Designing a minibinder against a DUF971 domain

How does a small protein grip a run of exposed strands where charged side chains alternate with greasy ones? Any polar group it covers gives up water and needs a new partner. That is the problem posed by this DUF971 domain-containing protein from the Terrabacteria group.

Target sequence: MSPISEIVNPIGVELDETARVMRIRWDDGHLGEWRWTDLRRACPCALCAGEGNLPGVVTLETYLTPEQTTMERVKWIGRYALAPIWADGHDTGLFTYLRLREICQCAEHLPSTDDA

Starting binder, 63 residues: GSRRAYMFSVKDKNGNKYFFPVYRDESKSDEEVKEEFAEEFSDLIEEYDLEFEADFEDFDAEQ

All structures and outcomes here are computed predictions, with no measured affinities behind them. Each mutant is compared with the parent, the best design so far, and swaps always name binder residues.

Q: The starting binder has no reliable placement on the target, and so no contacts to read. What does R3W+K17E+F20M+P21Y do?

A: Predicted affinity decreases. The mutant has no settled position either, leaving the cause unclear.

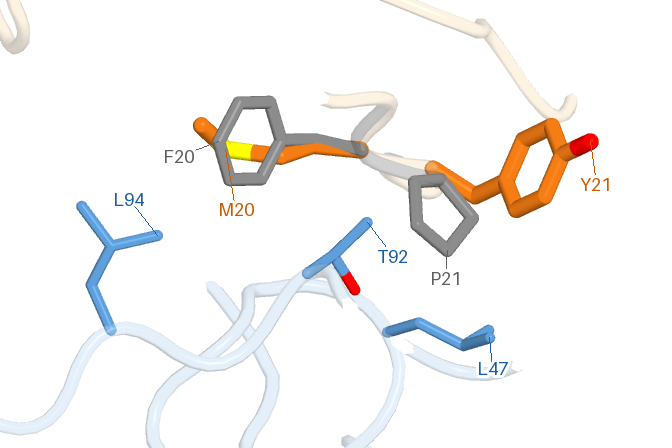
P21Y and F20M near target L47, T92 and L94, with the old binder laid onto the new pose; old side chains are gray, new ones orange and target residues blue. These views use one predicted model apiece and draw its polar contacts as dashes; the text goes by what most predictions agree on, which may be fewer bonds.

Q: From the same start, how does A5G+Y18W+D49G fare?

A: Predicted affinity increases, and this becomes the parent. The binder now docks with W18 against target E14, while neither glycine makes a lasting contact. The broad indole may cover the glutamate's carbon stem, though the three swaps share the credit.

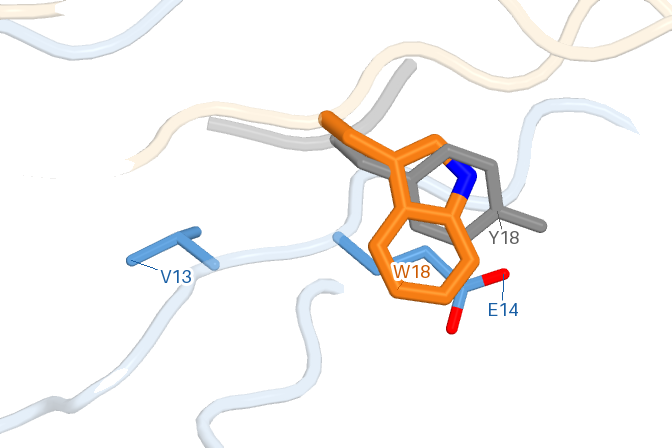
Y18W beside target V13 and E14.

Q: Binder F41 rests on target I11, E57 forms a salt bridge with target R73, and A61 lies against target R79. What follows from F41L+E57H+A61H?

A: Predicted affinity decreases, and the docking becomes uncertain. Giving up both an aromatic contact and a charge pair could explain it.

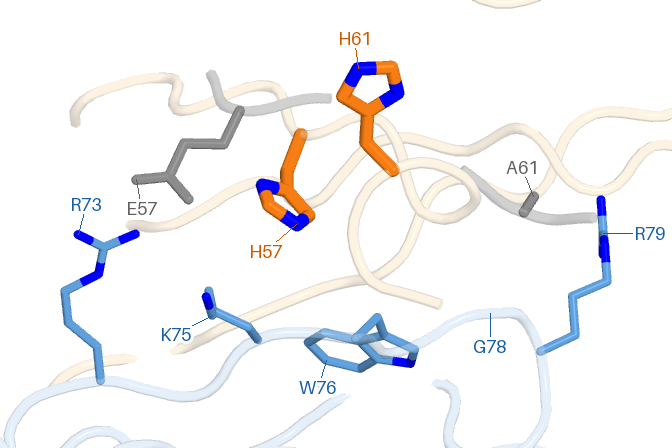
E57H and A61H near target R73, W76 and R79.

Q: Binder M7 and F59 both touch target W76, and A61 meets target R79. What about M7S+F59W+A61P?

A: Predicted affinity is essentially unchanged, so the parent stays. S7 hydrogen-bonds to target W76, W59 keeps its ring contact and bonds to the backbone of target G78, and P61 touches target R79. Binder F19 loses target W76, however, so gains and losses may cancel.

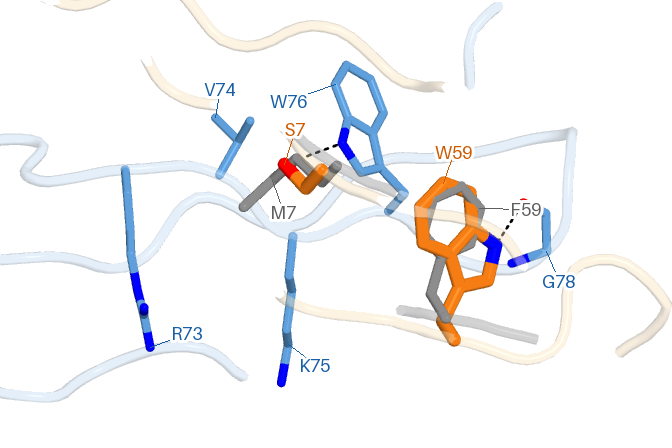
M7S and F59W around target W76 and G78.

Q: Binder M7 and A61 still touch target W76 and R79 respectively, while R24 has no regular partner. How does M7Q+R24A+A61P compare?

A: Predicted affinity increases, and all three swaps are kept. Q7 lies against target W76 and hydrogen-bonds to the backbone of target V74 and W76. P61 adds a backbone bond with target R79, and A24 stays free. Glutamine's amide both donates and accepts hydrogen bonds, which probably suits an exposed strand edge.

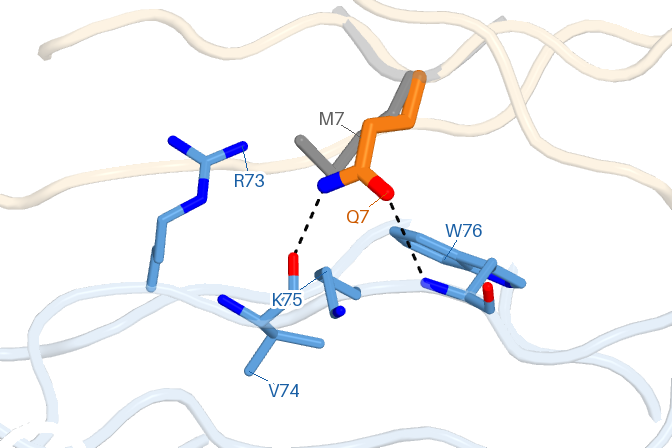
M7Q alongside target V74 and W76.

Q: Binder D12 sits near the like-charged target E14, and N16 contacts target E14, D16 and E17. Binder E62 pairs with target R79, and Q63 grazes target I77, G78 and Y80. What comes of D12H+N16Q+E62M+Q63T?

A: Predicted affinity decreases. Q16 bonds to target E14 and D16 but lets go of the target E17 backbone, and the other new residues find no partners. Binder P21 gains target I11, while P61 leaves target R79. Losing the hold on that arginine may outweigh the relief from repulsion.

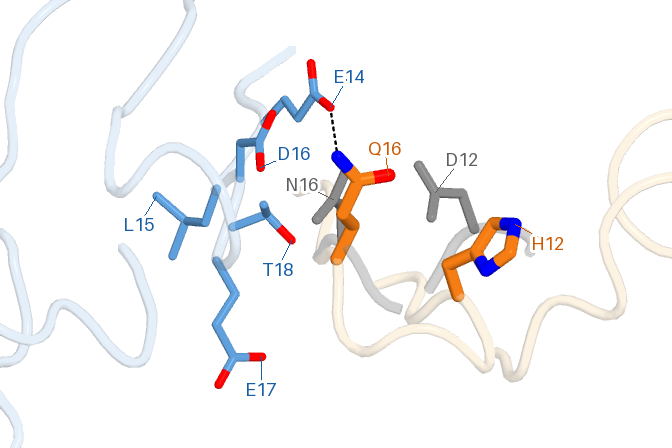
N16Q and D12H near target E14, D16 and E17.

Q: Binder Q7 bonds to the target backbone, W18 covers target E14, and E57 and E62 pair with target R73 and R79. What does Q7E+W18I+E57F+E62A bring?

A: Predicted affinity decreases sharply, and no dependable placement remains. A hydrogen-bond donor, a large ring and the charge pairs vanish together, so the blame cannot be divided.

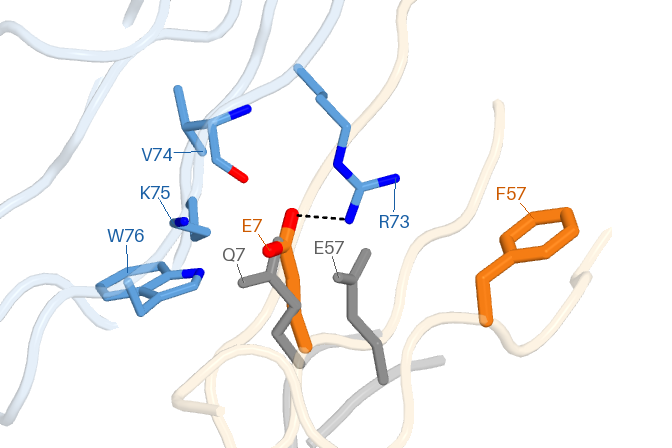
Q7E and E57F near target R73, V74 and W76.

Q: Binder R3 is close to the like-charged target R79. Binder K17 bonds to the backbones of target L15 and E72 and pairs with target E17, while K11 and F52 lack lasting contacts. How about R3I+K11R+K17P+F52I?

A: Predicted affinity increases, giving a new parent. I3 brushes target R79, R11 takes over the salt bridge to target E17, and I52 stays free. P17 keeps the backbone bond to target L15 and nestles against target L15 and E17; binder N16 also gains that leucine. Less repulsion and a stiffer strand may both help.

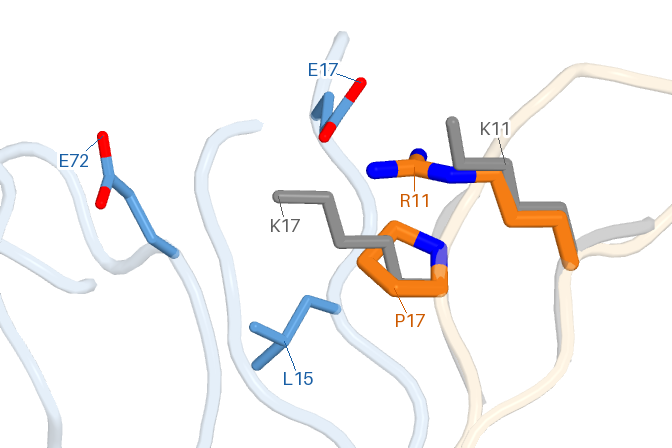
K17P and K11R near target L15, E17 and E72.

Q: Binder F20 covers target G12, L44 meets target R25, F59 touches target W76, and Q63 skims target I77, G78 and Y80. What happens with F20Y+L44A+F59L+Q63L?

A: There is a large decrease in predicted affinity. Y20 and L59 keep their partners and L63 grazes target G78, but A44 falls short of target R25, and binder P61 loses target R79. Smaller side chains at 44 and 59 may loosen the fit.

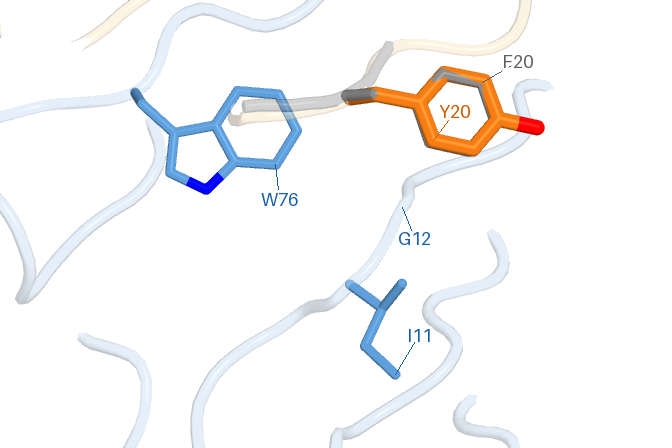
F20Y near target I11, G12 and W76.

Q: Binder S42, in the helix, has no persistent target contact. Does S42P matter?

A: Predicted affinity decreases. P42 makes no contact either, but proline lacks the backbone NH that a helix uses, and may distort the one carrying binder F41 and L44.

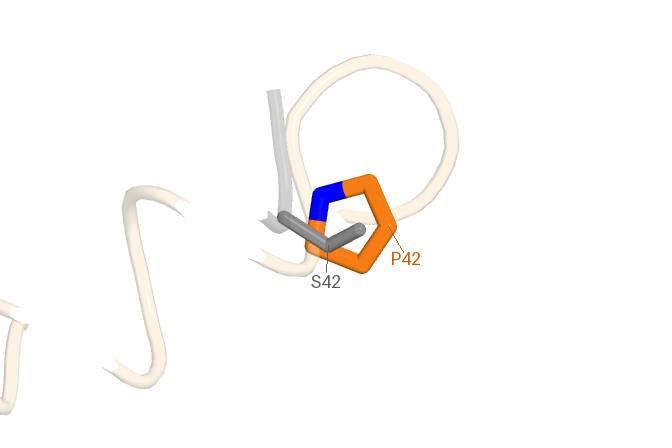
S42P, with no target residue close enough to show.

Q: Binder W18 lies over target E14. What is the effect of W18D?

A: Predicted affinity decreases steeply, and the binder no longer docks reliably. Aspartate removes the broad ring and puts negative charge beside a glutamate, both plausible costs.

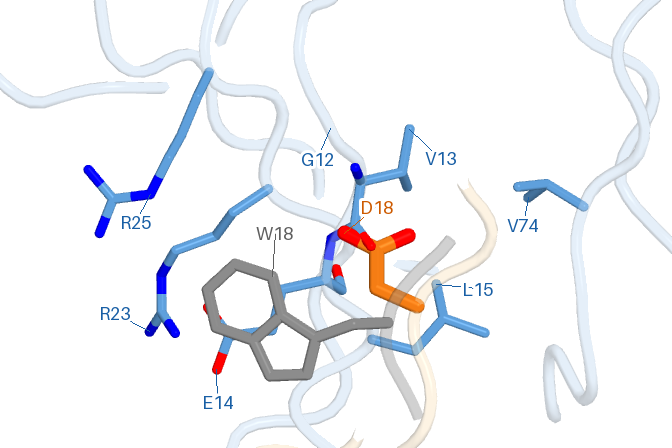
W18D near target E14 and R25, with the mutant laid onto the parent's pose.

Q: Binder P61 touches target R79 and shares a backbone bond with it. How does P61F do?

A: Predicted affinity decreases. F61 keeps the contact but not the bond. Proline may help align the loop, although it did not produce this bond in M7S+F59W+A61P.

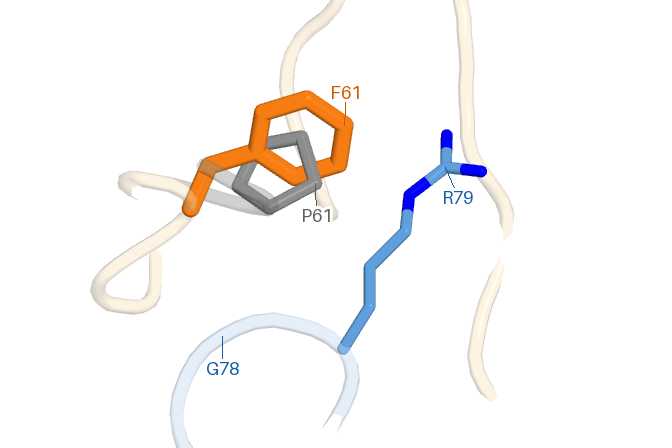
P61F beside target G78 and R79.

Q: Binder L44 leans on target R25. What does L44V change?

A: A decrease in predicted affinity follows. V44 only skims the arginine, probably because it is shorter; valine also suits helices less well.

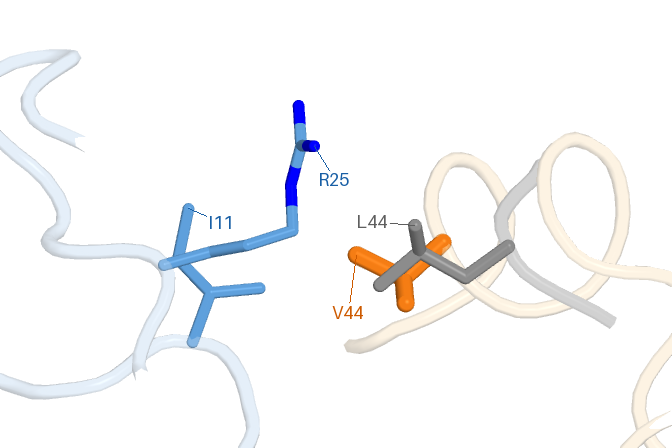
L44V near target I11 and R25.

Q: Binder F19 bonds to the backbone of target V13 and sits among target L15, R73 and W76. Binder G15 grazes target E17, F20 covers target G12, and L44 meets target R25. What of G15P+F19I+F20Y+L44I?

A: Predicted affinity decreases greatly, and the placement becomes unreliable. Losing the central ring at 19 is a plausible cause, but proline could also strain the backbone, and no swap is isolated.

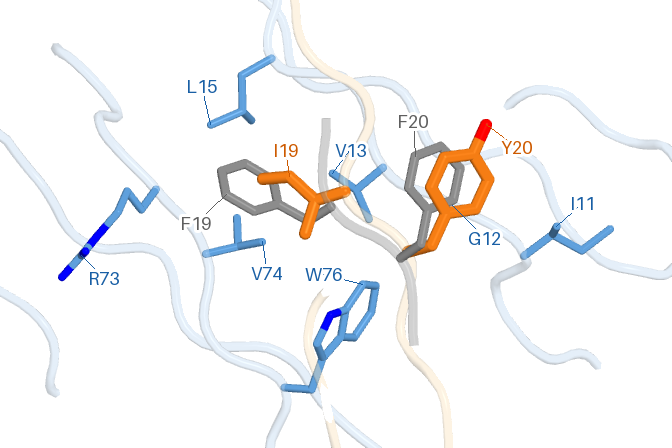
F19I and F20Y near target G12, V13, L15, R73 and W76.

Q: Binder F41 rests against target I11. How does F41M compare?

A: Predicted affinity decreases. M41 still reaches the isoleucine, but binder F19 loses target W76, and Q7 trades its bond to that residue's backbone for another to the same residue. The rigid ring may brace the wider interface, which would also fit the earlier leucine mutant.

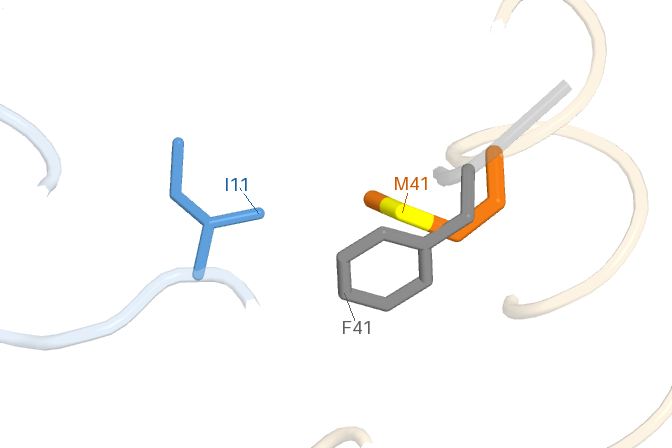
F41M beside target I11.

Q: Binder Q7 touches target W76 and bonds to the backbone of target V74 and W76. What does the reversal Q7M do?

A: Predicted affinity decreases by a wide margin. M7 still touches the tryptophan, but the hydrogen bonds are gone and binder F19 loses that ring. The amide's backbone bonds appear to be what counts, as neither serine nor glutamate was seen to reproduce them.

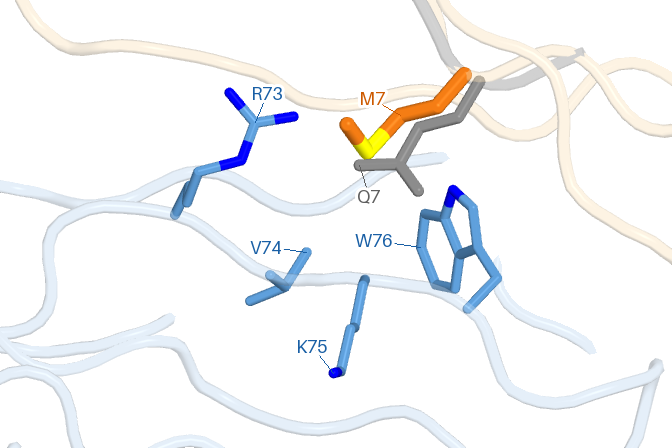
Q7M next to target V74 and W76.

Q: Binder Y23 lies against target R79. What results from Y23Q?

A: The decrease in predicted affinity is large. Q23 still meets the arginine, yet binder F19, L44 and E57 lose target W76, R25 and R73 respectively. An aromatic face suits arginine's flat, charged tip and may steady the whole binder.

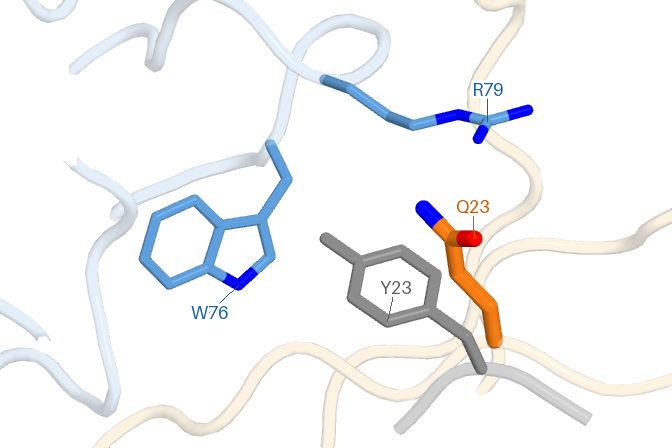
Y23Q near target W76 and R79.

Q: Binder E53 sits in a loop with no regular target partner. What does E53I do?

A: Predicted affinity increases greatly, and the swap is kept. I53 has no lasting target contact either, so direct contacts do not explain the gain. It may stabilize the binder's own fold.

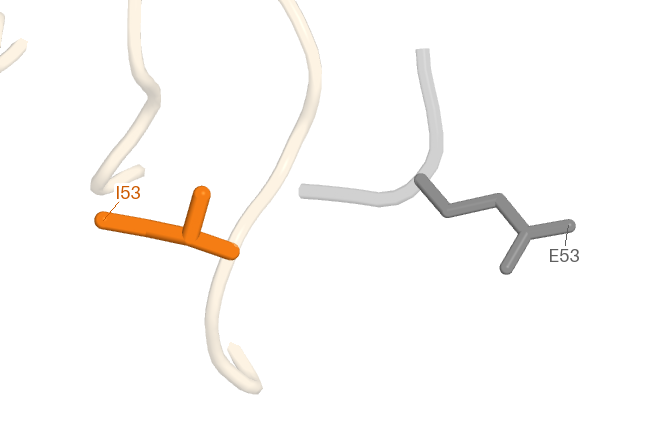
E53I, with the old binder laid onto the new pose and no target residue close enough to show.

This last mutant is the best overall, with a confidently modelled interface and far higher predicted affinity than the start. It carries R3I+A5G+M7Q+K11R+K17P+Y18W+R24A+D49G+F52I+E53I+A61P.

Final binder: GSIRGYQFSVRDKNGNPWFFPVYADESKSDEEVKEEFAEEFSDLIEEYGLEIIADFEDFDPEQ

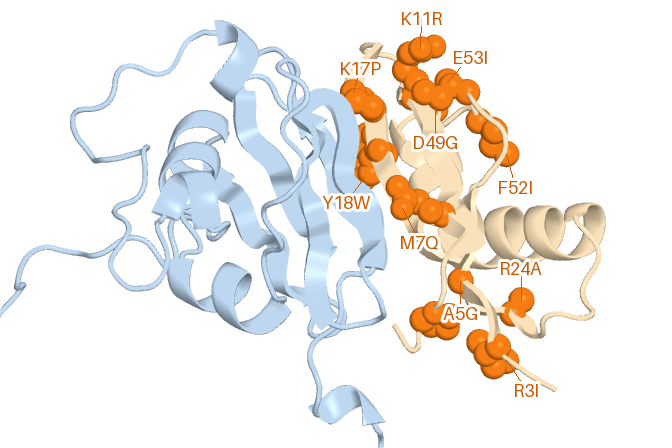
The final complex, with the target pale blue, the binder pale orange and side chains that differ from the start as orange spheres.

What does this target want? The predictions favor strand pairing, with the backbones of binder P17 and F19 bonded to target L15 and V13. They favor a large ring at binder 18 over target E14 and R25, and glutamine at binder 7 for the backbone of target V74 and W76. Binder F19, P21 and F59 gather around that tryptophan, F20 covers target G12 and E57 pairs with target R73, though none was tested alone.

At the edges, the predictions favor binder Y23 and P61 against target R79, and F41 against target I11. Target R25 is met by binder L44 and a hydrogen bond from Y48. Away from the interface, isoleucine is preferred to glutamate at binder 53. They disfavor an acid at binder 18, methionine at 7, proline at 42 in the helix, shorter side chains at 44, and giving up the rings at 23 and 41.